# Interface swaps in a minibinder against an HD domain protein

The target was an HD domain protein from Eubacteriales.

Target sequence: MIEAITLKMIQHSQGNRHDIQHFLKVWVYARTIGLAEKLNDEKQKILEIAALCHDIACPFCRQKDGRALGEDQEREGAKMIPAFLAEFNLTPGEIERIAYLVGHHHHPESIDDLDYQILIEADYLVNADEAGYELNAIVVFGKPFFRTTTGKQILKEMYFKEGAQ

Starting minibinder: MNYEGYSEEELLEILDELKEEGKSDEELAEVVVELAKVAMRKAKEKGKNPPMGAHMQLRMLLESGLISPKVLRMAFRKLFEEIQKQ

In silico complex, binder last:
Amino acid sequence: MIEAITLKMIQHSQGNRHDIQHFLKVWVYARTIGLAEKLNDEKQKILEIAALCHDIACPFCRQKDGRALGEDQEREGAKMIPAFLAEFNLTPGEIERIAYLVGHHHHPESIDDLDYQILIEADYLVNADEAGYELNAIVVFGKPFFRTTTGKQILKEMYFKEGAQ
Amino acid sequence: MNYEGYSEEELLEILDELKEEGKSDEELAEVVVELAKVAMRKAKEKGKNPPMGAHMQLRMLLESGLISPKVLRMAFRKLFEEIQKQ
Repeated sequence: MIEAITLKMIQHSQGNRHDIQHFLKVWVYARTIGLAEKLNDEKQKILEIAALCHDIACPFCRQKDGRALGEDQEREGAKMIPAFLAEFNLTPGEIERIAYLVGHHHHPESIDDLDYQILIEADYLVNADEAGYELNAIVVFGKPFFRTTTGKQILKEMYFKEGAQ
Repeated sequence: MNYEGYSEEELLEILDELKEEGKSDEELAEVVVELAKVAMRKAKEKGKNPPMGAHMQLRMLLESGLISPKVLRMAFRKLFEEIQKQ
């Protein structure tokens, strides 16, 4: 199932290699953290699918009238999920949770479960590297997002150990 | 330029104008810092974490293609320096 959803997301990305690399990296971080944190099988499945699909609205928002508003992107992403995932053997409850996570309208301070927490941590790790965040920005604006032992350790290994680049 | 007191919508409009005029990354970053500060104030008013609000705003600008990674990094640096002066 995960491989089929991944291929559909690659098709959906319309040749944007940056977007494709982005959601693949978010998926791998989310999968790694979720397994290391012993997330149950149902939440792990939801988390991995949400990680692959979290930026589903980005292509759509880029084609719209040139105004890319954050609230519109979150709203459009959550709206696209039921139709996008309908062909896969997912329950309505699973689809609803994935759409909720994709919606981005639930910020880190509104985190209601470990699957959402892990998604936020994974997405941050990828964004910080891709956009070249400086260490001071990570300490002040990023480090407070991290709650899981695994996510904190990854962040530490990447940015706060001797020899980190 | 002093963009203090402008609404989010006004700042987004100014950002578009500066981009169209070919203004420098530094000038763009000044507007982006004010957008982040608006997001921080909105987060605080809602009982949420202001630094997280700033990050989410800047991430949305980057994902939307409104700013480059360089402008985003400059904005974070400027915002960090302002916070340290407090």

Every structure and binding outcome here was computed, and none was measured.

## Ala54Gly+Phe80Tyr

In the starting binder, Ala54 rested against target Phe141, and Phe80 against target Asn136 and Val140. With glycine and tyrosine in their places, computed binding was about the same, so the start remained the current lead. Gly54 lost its contact, while Tyr80 kept its partners, probably because the ring was preserved.

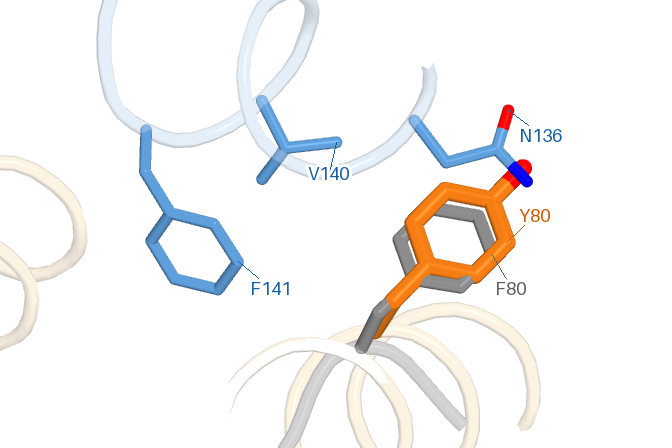
Phe80Tyr beside target Asn136, Val140 and Phe141, with the old side chain gray, the new one orange and target residues blue. Throughout, dashed lines are the polar contacts of just the one model drawn; the discussion ignores those that don't recur across predictions.

## His55Asp+Leu79Phe

Binder His55 touched target Tyr124 and Phe145 and hydrogen-bonded to Tyr133; binder Leu79 met target Phe141. Swapping in aspartate and phenylalanine left predicted binding essentially unchanged, and neither was kept. The new Asp55 retained the hydrogen bond and traded Tyr124 for Phe141, which Phe79 also touched, suggesting that histidine was dispensable.

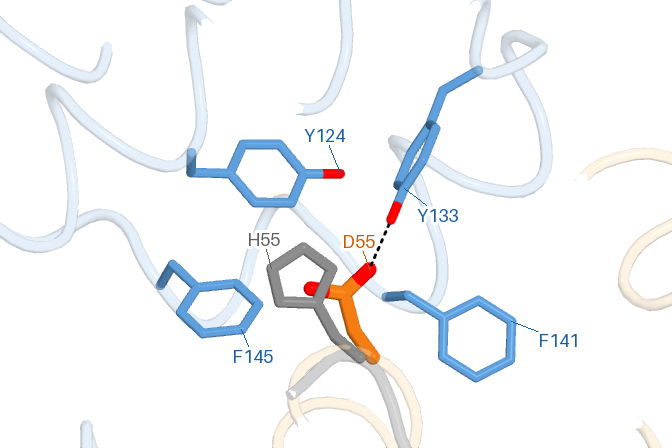
His55Asp among target Tyr124, Tyr133, Phe141 and Phe145.

## Phe76Leu+Phe80Arg

Leucine replaced binder Phe76, which lay against target Tyr133, Ala137 and Phe141, and arginine replaced Phe80, beside target Asn136 and Val140. The mutant was predicted to bind worse. Both positions kept their partners, so the rings may have covered this largely nonpolar surface better.

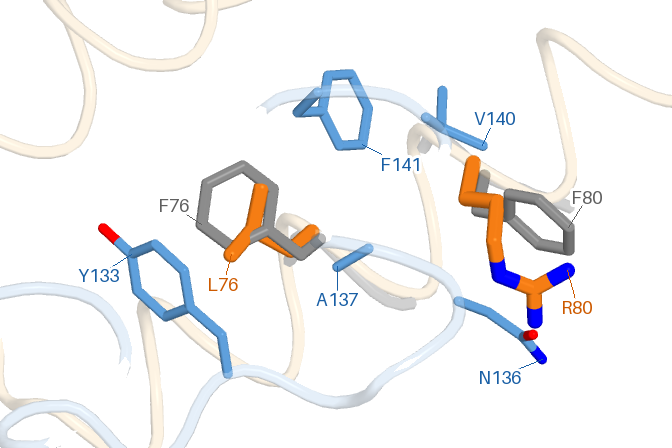
Phe76Leu+Phe80Arg with target Tyr133, Asn136, Ala137, Val140 and Phe141.

## Leu62Phe+Arg77His

Binder Leu62 grazed target Ala131, and binder Arg77 formed a salt bridge with target Glu134. Computed binding went down when they became phenylalanine and histidine. Phe62 stayed peripheral, and His77 only brushed Glu134. Losing the bridge with a shorter, mostly neutral side chain plausibly contributed.

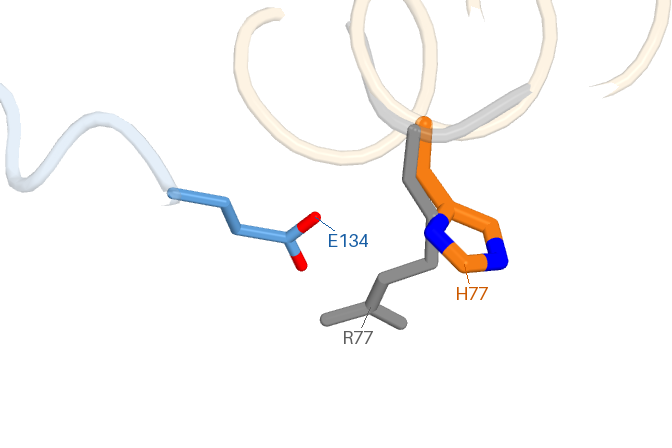
Arg77His beside target Glu134.

## Phe76Trp+Phe80Leu

This mutant enlarged the binder ring facing target Tyr133, Ala137 and Phe141 and removed the one facing Asn136 and Val140. It underperformed in silico. Those contacts persisted and Leu80 also reached Phe141, but binder Ala54 lost touch with that residue, hinting at disturbed packing.

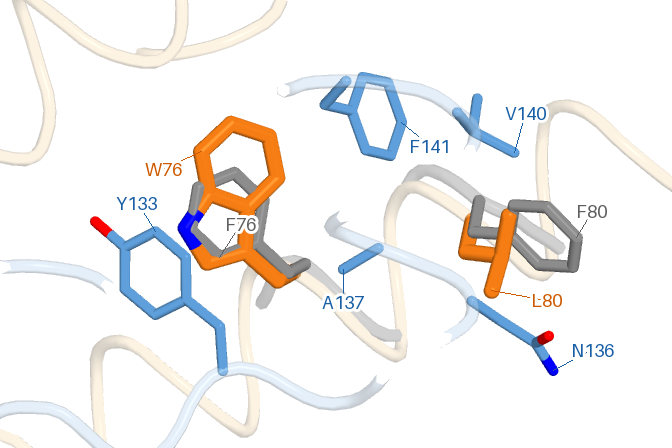
Phe76Trp+Phe80Leu with target Tyr133, Asn136, Ala137, Val140 and Phe141.

## Arg73Leu+Phe76Tyr

Binder Arg73, which hydrogen-bonded to the target's Ala131 backbone and touched Gly132, became leucine. Binder Phe76, against target Tyr133, Ala137 and Phe141, became tyrosine. The result was a predicted loss. Tyr76 kept its neighbors, while Leu73 met Tyr133 instead of its old partners. Either the missing hydrogen bond or the added hydroxyl could have been responsible.

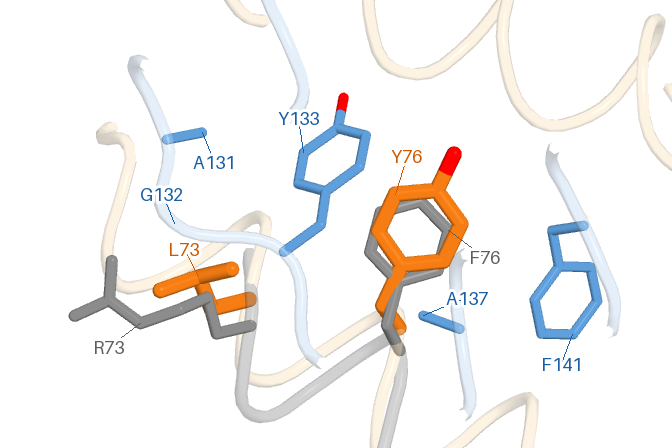
Arg73Leu+Phe76Tyr with target Ala131, Gly132, Tyr133, Ala137 and Phe141.

## Leu62Lys+Phe76Ile

Lysine replaced binder Leu62, near target Ala131, and isoleucine replaced Phe76, beside target Tyr133, Ala137 and Phe141. The mutant was predicted to bind far worse. No reliable complex emerged, so its contacts were unknown, though branched isoleucine may have been a poor substitute for a flat ring.

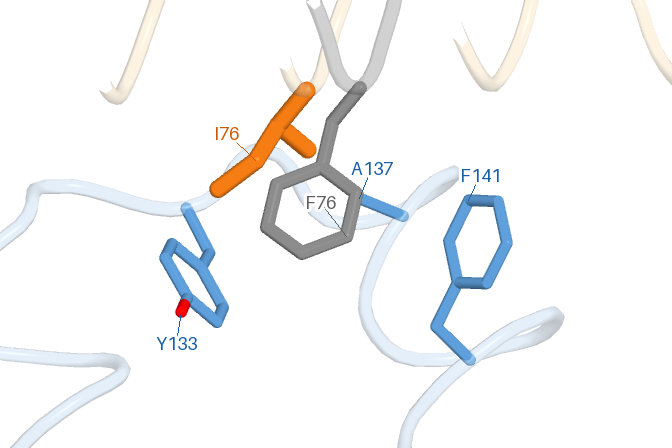
Phe76Ile with target Tyr133, Ala137 and Phe141.

## Ser64Ala+Leu66Gly

Binder Ser64 hydrogen-bonded to the backbone of target Ala68, and the binder's loop residue Leu66 skimmed target Gly66. Trimmed to alanine and glycine, the mutant was predicted to bind more weakly. Ala64 lost the bond, and the new glycine made no lasting contact. It may also have loosened the loop.

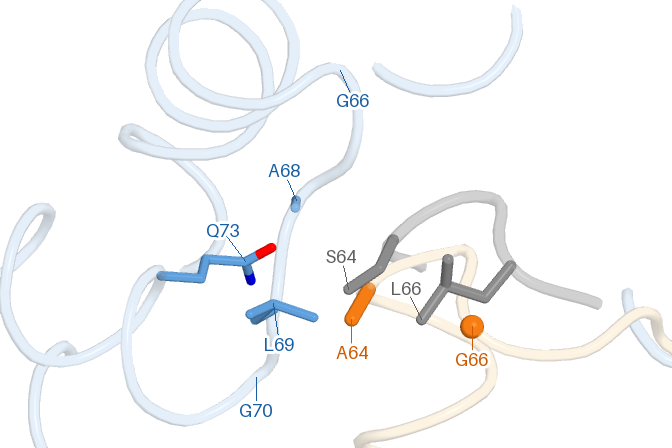
Ser64Ala+Leu66Gly near target Gly66, Ala68, Leu69 and Gly70.

## Pro51Asp+Leu72Phe

Binder Pro51 sat against target Phe141, and binder Leu72 against target Tyr133. Swapping them for aspartate and phenylalanine brought a large predicted loss, and the binder could not be placed with confidence. A charge beside Phe141 or crowding at Tyr133 was a possible cause.

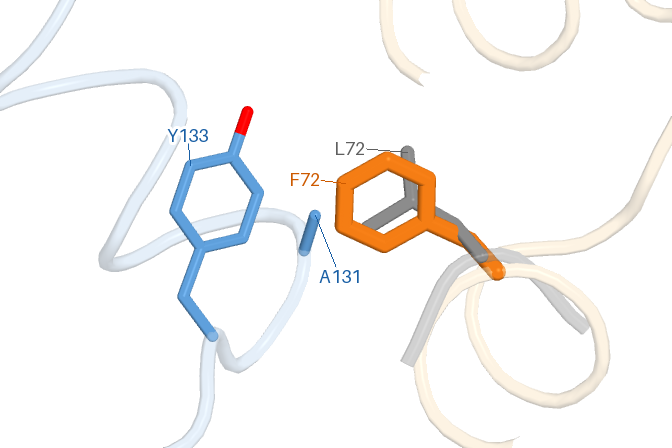
Leu72Phe beside target Ala131 and Tyr133.

## Lys48Asn+Leu62Phe

Asparagine replaced Lys48, a binder loop residue touching target Glu109, and phenylalanine replaced Leu62, at the edge of target Ala131. Computed binding went down. Asn48 still met Glu109 and Phe62 touched Ala131 more fully, so the contacts did not explain the decline.

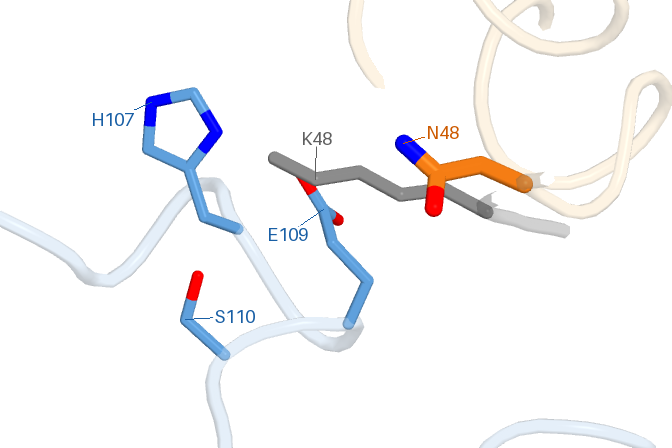
Lys48Asn near target His107, Glu109 and Ser110.

## Arg59Glu+Met60Tyr

Binder Arg59 formed a salt bridge with target Asp123, while binder Met60 lay on target Gly70. The mutant with glutamate and tyrosine underperformed in silico. Glu59 hydrogen-bonded to target Asn127, and Tyr60 to the backbone of target Ala68 and Glu71, but repulsion between Glu59 and Asp123 may have outweighed these bonds.

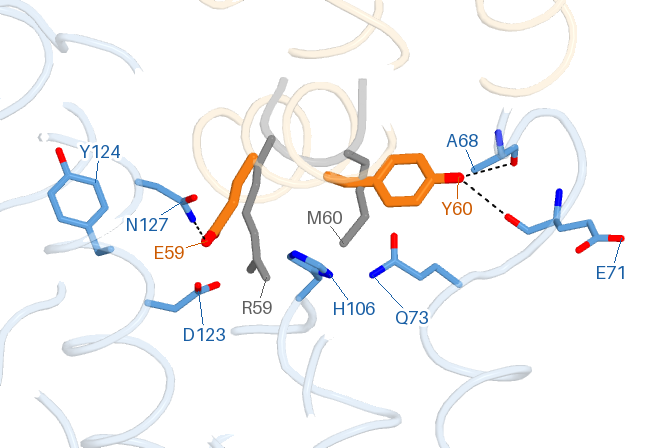
Arg59Glu+Met60Tyr with target Ala68, Glu71, Asp123 and Asn127.

## Ala54Ser+Arg73Gln

Serine replaced binder Ala54, next to target Phe141, and glutamine replaced Arg73, which engaged the target's Ala131 backbone and Gly132. Computed binding went down sharply, leaving no trustworthy arrangement to inspect. A hydroxyl may have been unwelcome beside Phe141, or glutamine too short to reach the backbone.

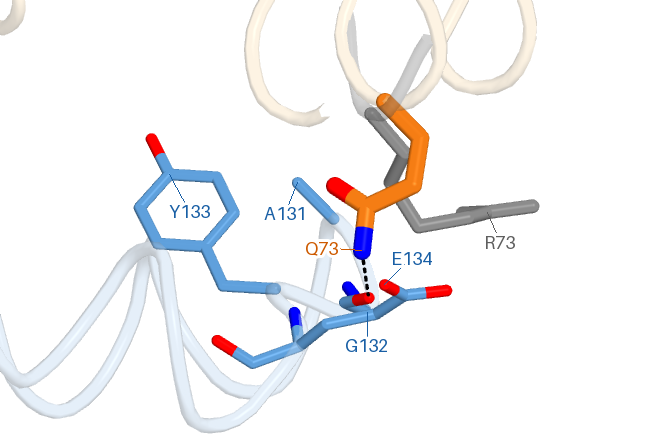
Arg73Gln with target Ala131, Gly132, Tyr133 and Glu134.

## Lys48His+Phe76Leu

Binder Lys48, beside target Glu109, became histidine, and Phe76, against target Tyr133, Ala137 and Phe141, became leucine. This mutant was predicted to bind worse than the current lead, still the starting design. Both positions kept their partners. Every mutant lacking Phe76 had lost ground, which suggested that its ring mattered, although it was never swapped alone.

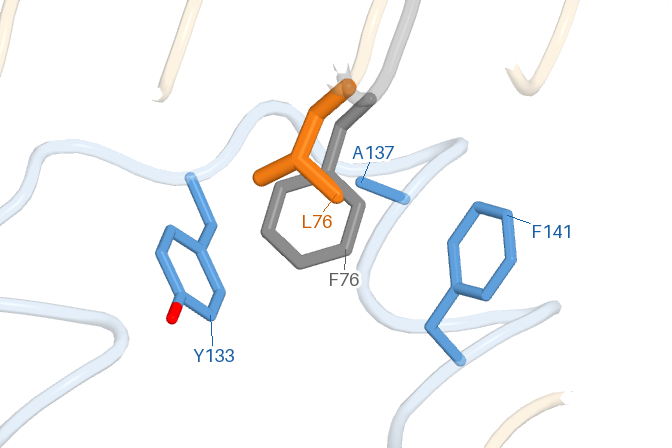
Phe76Leu with target Tyr133, Ala137 and Phe141.

## Lys48His+His55Asn

The same swap beside target Glu109 was paired with asparagine in place of binder His55, which touched target Tyr124, Tyr133 and Phe145. The mutant was predicted to bind better and became the current lead. His48 stayed on Glu109. Asn55 left the tyrosines, lay against target Phe141 and Phe145, and hydrogen-bonded to the Phe141 backbone. A small neutral amide may have suited this aromatic patch, though neither swap was isolated.

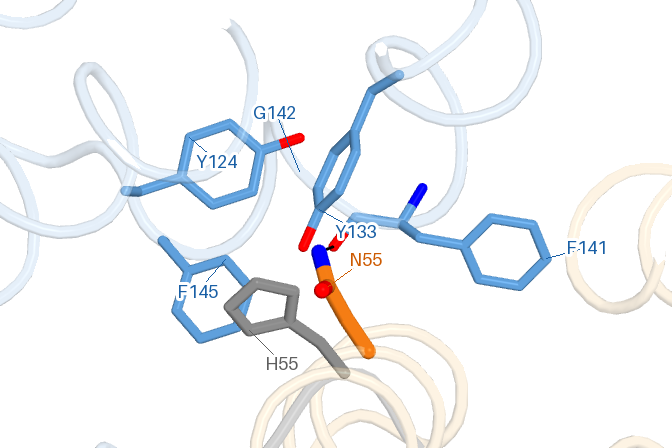
His55Asn among target Tyr124, Tyr133, Phe141 and Phe145.

## Leu62Met+Glu63Lys

In the current lead, Leu62 grazed target Ala131, and Glu63 hydrogen-bonded to target His106 while lying near the target's like-charged Asp55 and Asp123. Methionine and lysine at these positions gave a predicted loss. Yet Met62 settled against Ala131, and Lys63 formed salt bridges with both aspartates. Perhaps the lost His106 contact mattered more, or lysine was costly to remove from water.

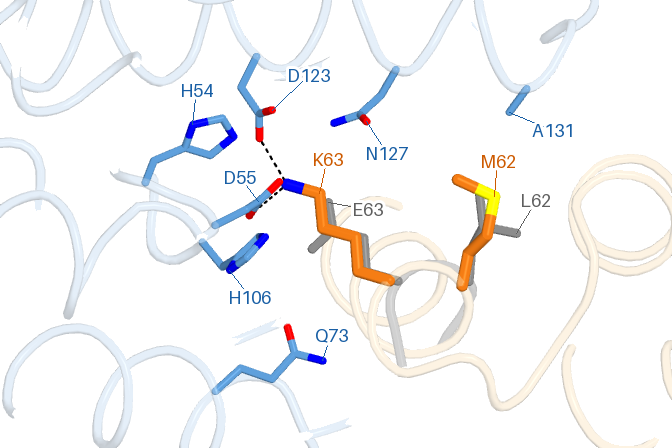
Leu62Met+Glu63Lys with target Asp55, His106, Asp123 and Ala131.

## Glu13Asp+Ser64Ala

Glu13, in the binder's first helix, had no lasting target contact, while Ser64 now touched target Leu69 and hydrogen-bonded to the Gly70 backbone. With aspartate and alanine, the mutant outperformed the current lead in silico and replaced it. Asp13 formed a salt bridge with target Arg67, whereas Ala64 only brushed target Ala68. The bridge seemed the likelier cause, though the swaps came together.

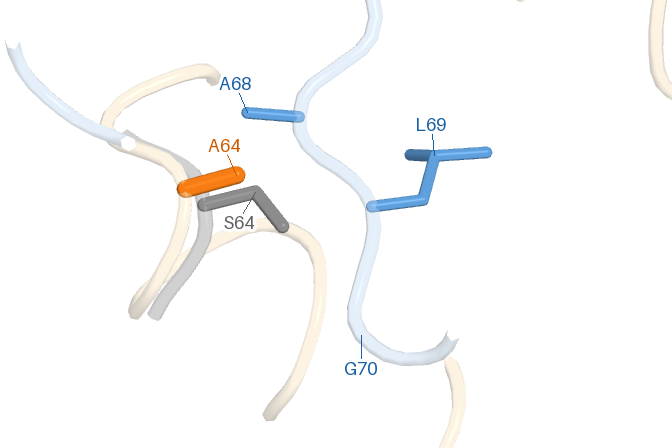
Ser64Ala beside target Ala68, Leu69 and Gly70.

## Glu9Lys+Arg59Gln

Lysine replaced binder Glu9, in marginal contact with target Arg67, and glutamine replaced Arg59, which bridged to target Asp123 and touched Asn127. Computed binding went up, and both swaps were kept. Gln59 hydrogen-bonded to Asp123 and Asn127, probably compensating for the salt bridge without the repulsion glutamate had brought. Lys9 sat near the like-charged Arg67, a contact that did not explain the gain.

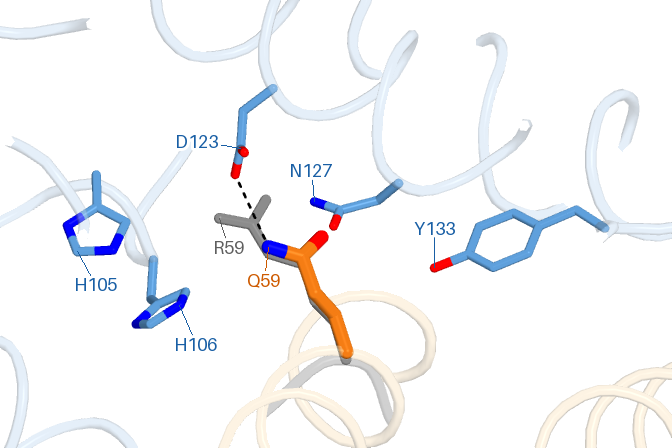
Arg59Gln with target His105, His106, Asp123, Asn127 and Tyr133.

## Glu9Lys+Glu13Asp+Lys48His+His55Asn+Arg59Gln+Ser64Ala

The best design overall carried these swaps. It was predicted to bind far more tightly than the start, through a confidently modelled interface.

Final sequence: MNYEGYSEKELLDILDELKEEGKSDEELAEVVVELAKVAMRKAKEKGHNPPMGANMQLQMLLEAGLISPKVLRMAFRKLFEEIQKQ

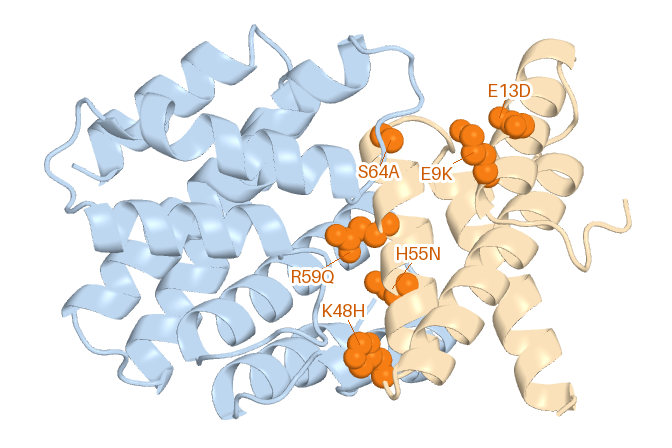
The final complex, with the target pale blue, the binder pale orange and side chains that differ from the start as orange spheres.

## What the predictions favored

The predictions favored nonpolar cover for target Tyr133, Val140, Phe141 and Phe145, supplied by Pro51, Met52 and Ala54 in the binder's third helix and Leu72, Phe76, Leu79, Phe80 and Ile83 in its fourth. Beside them, the best design used neutral amides: Asn55 against target Phe141 and Phe145, and Gln59 toward target Asp123 and Asn127. Charged binder residues completed the interface, with Asp13 and Asp16 at target Arg67, Glu63 at target His106, Arg73 at the target's Ala131 backbone and Arg77 at target Glu134.

Although paired swaps left individual effects uncertain, the predictions disfavored replacing binder Phe76, Arg73, Arg77 or Leu62, and putting an acid at binder position 51 or 59. They also argued against judging by charge alone, since new salt bridges accompanied a predicted loss at position 63, and giving one up accompanied a predicted gain at position 59.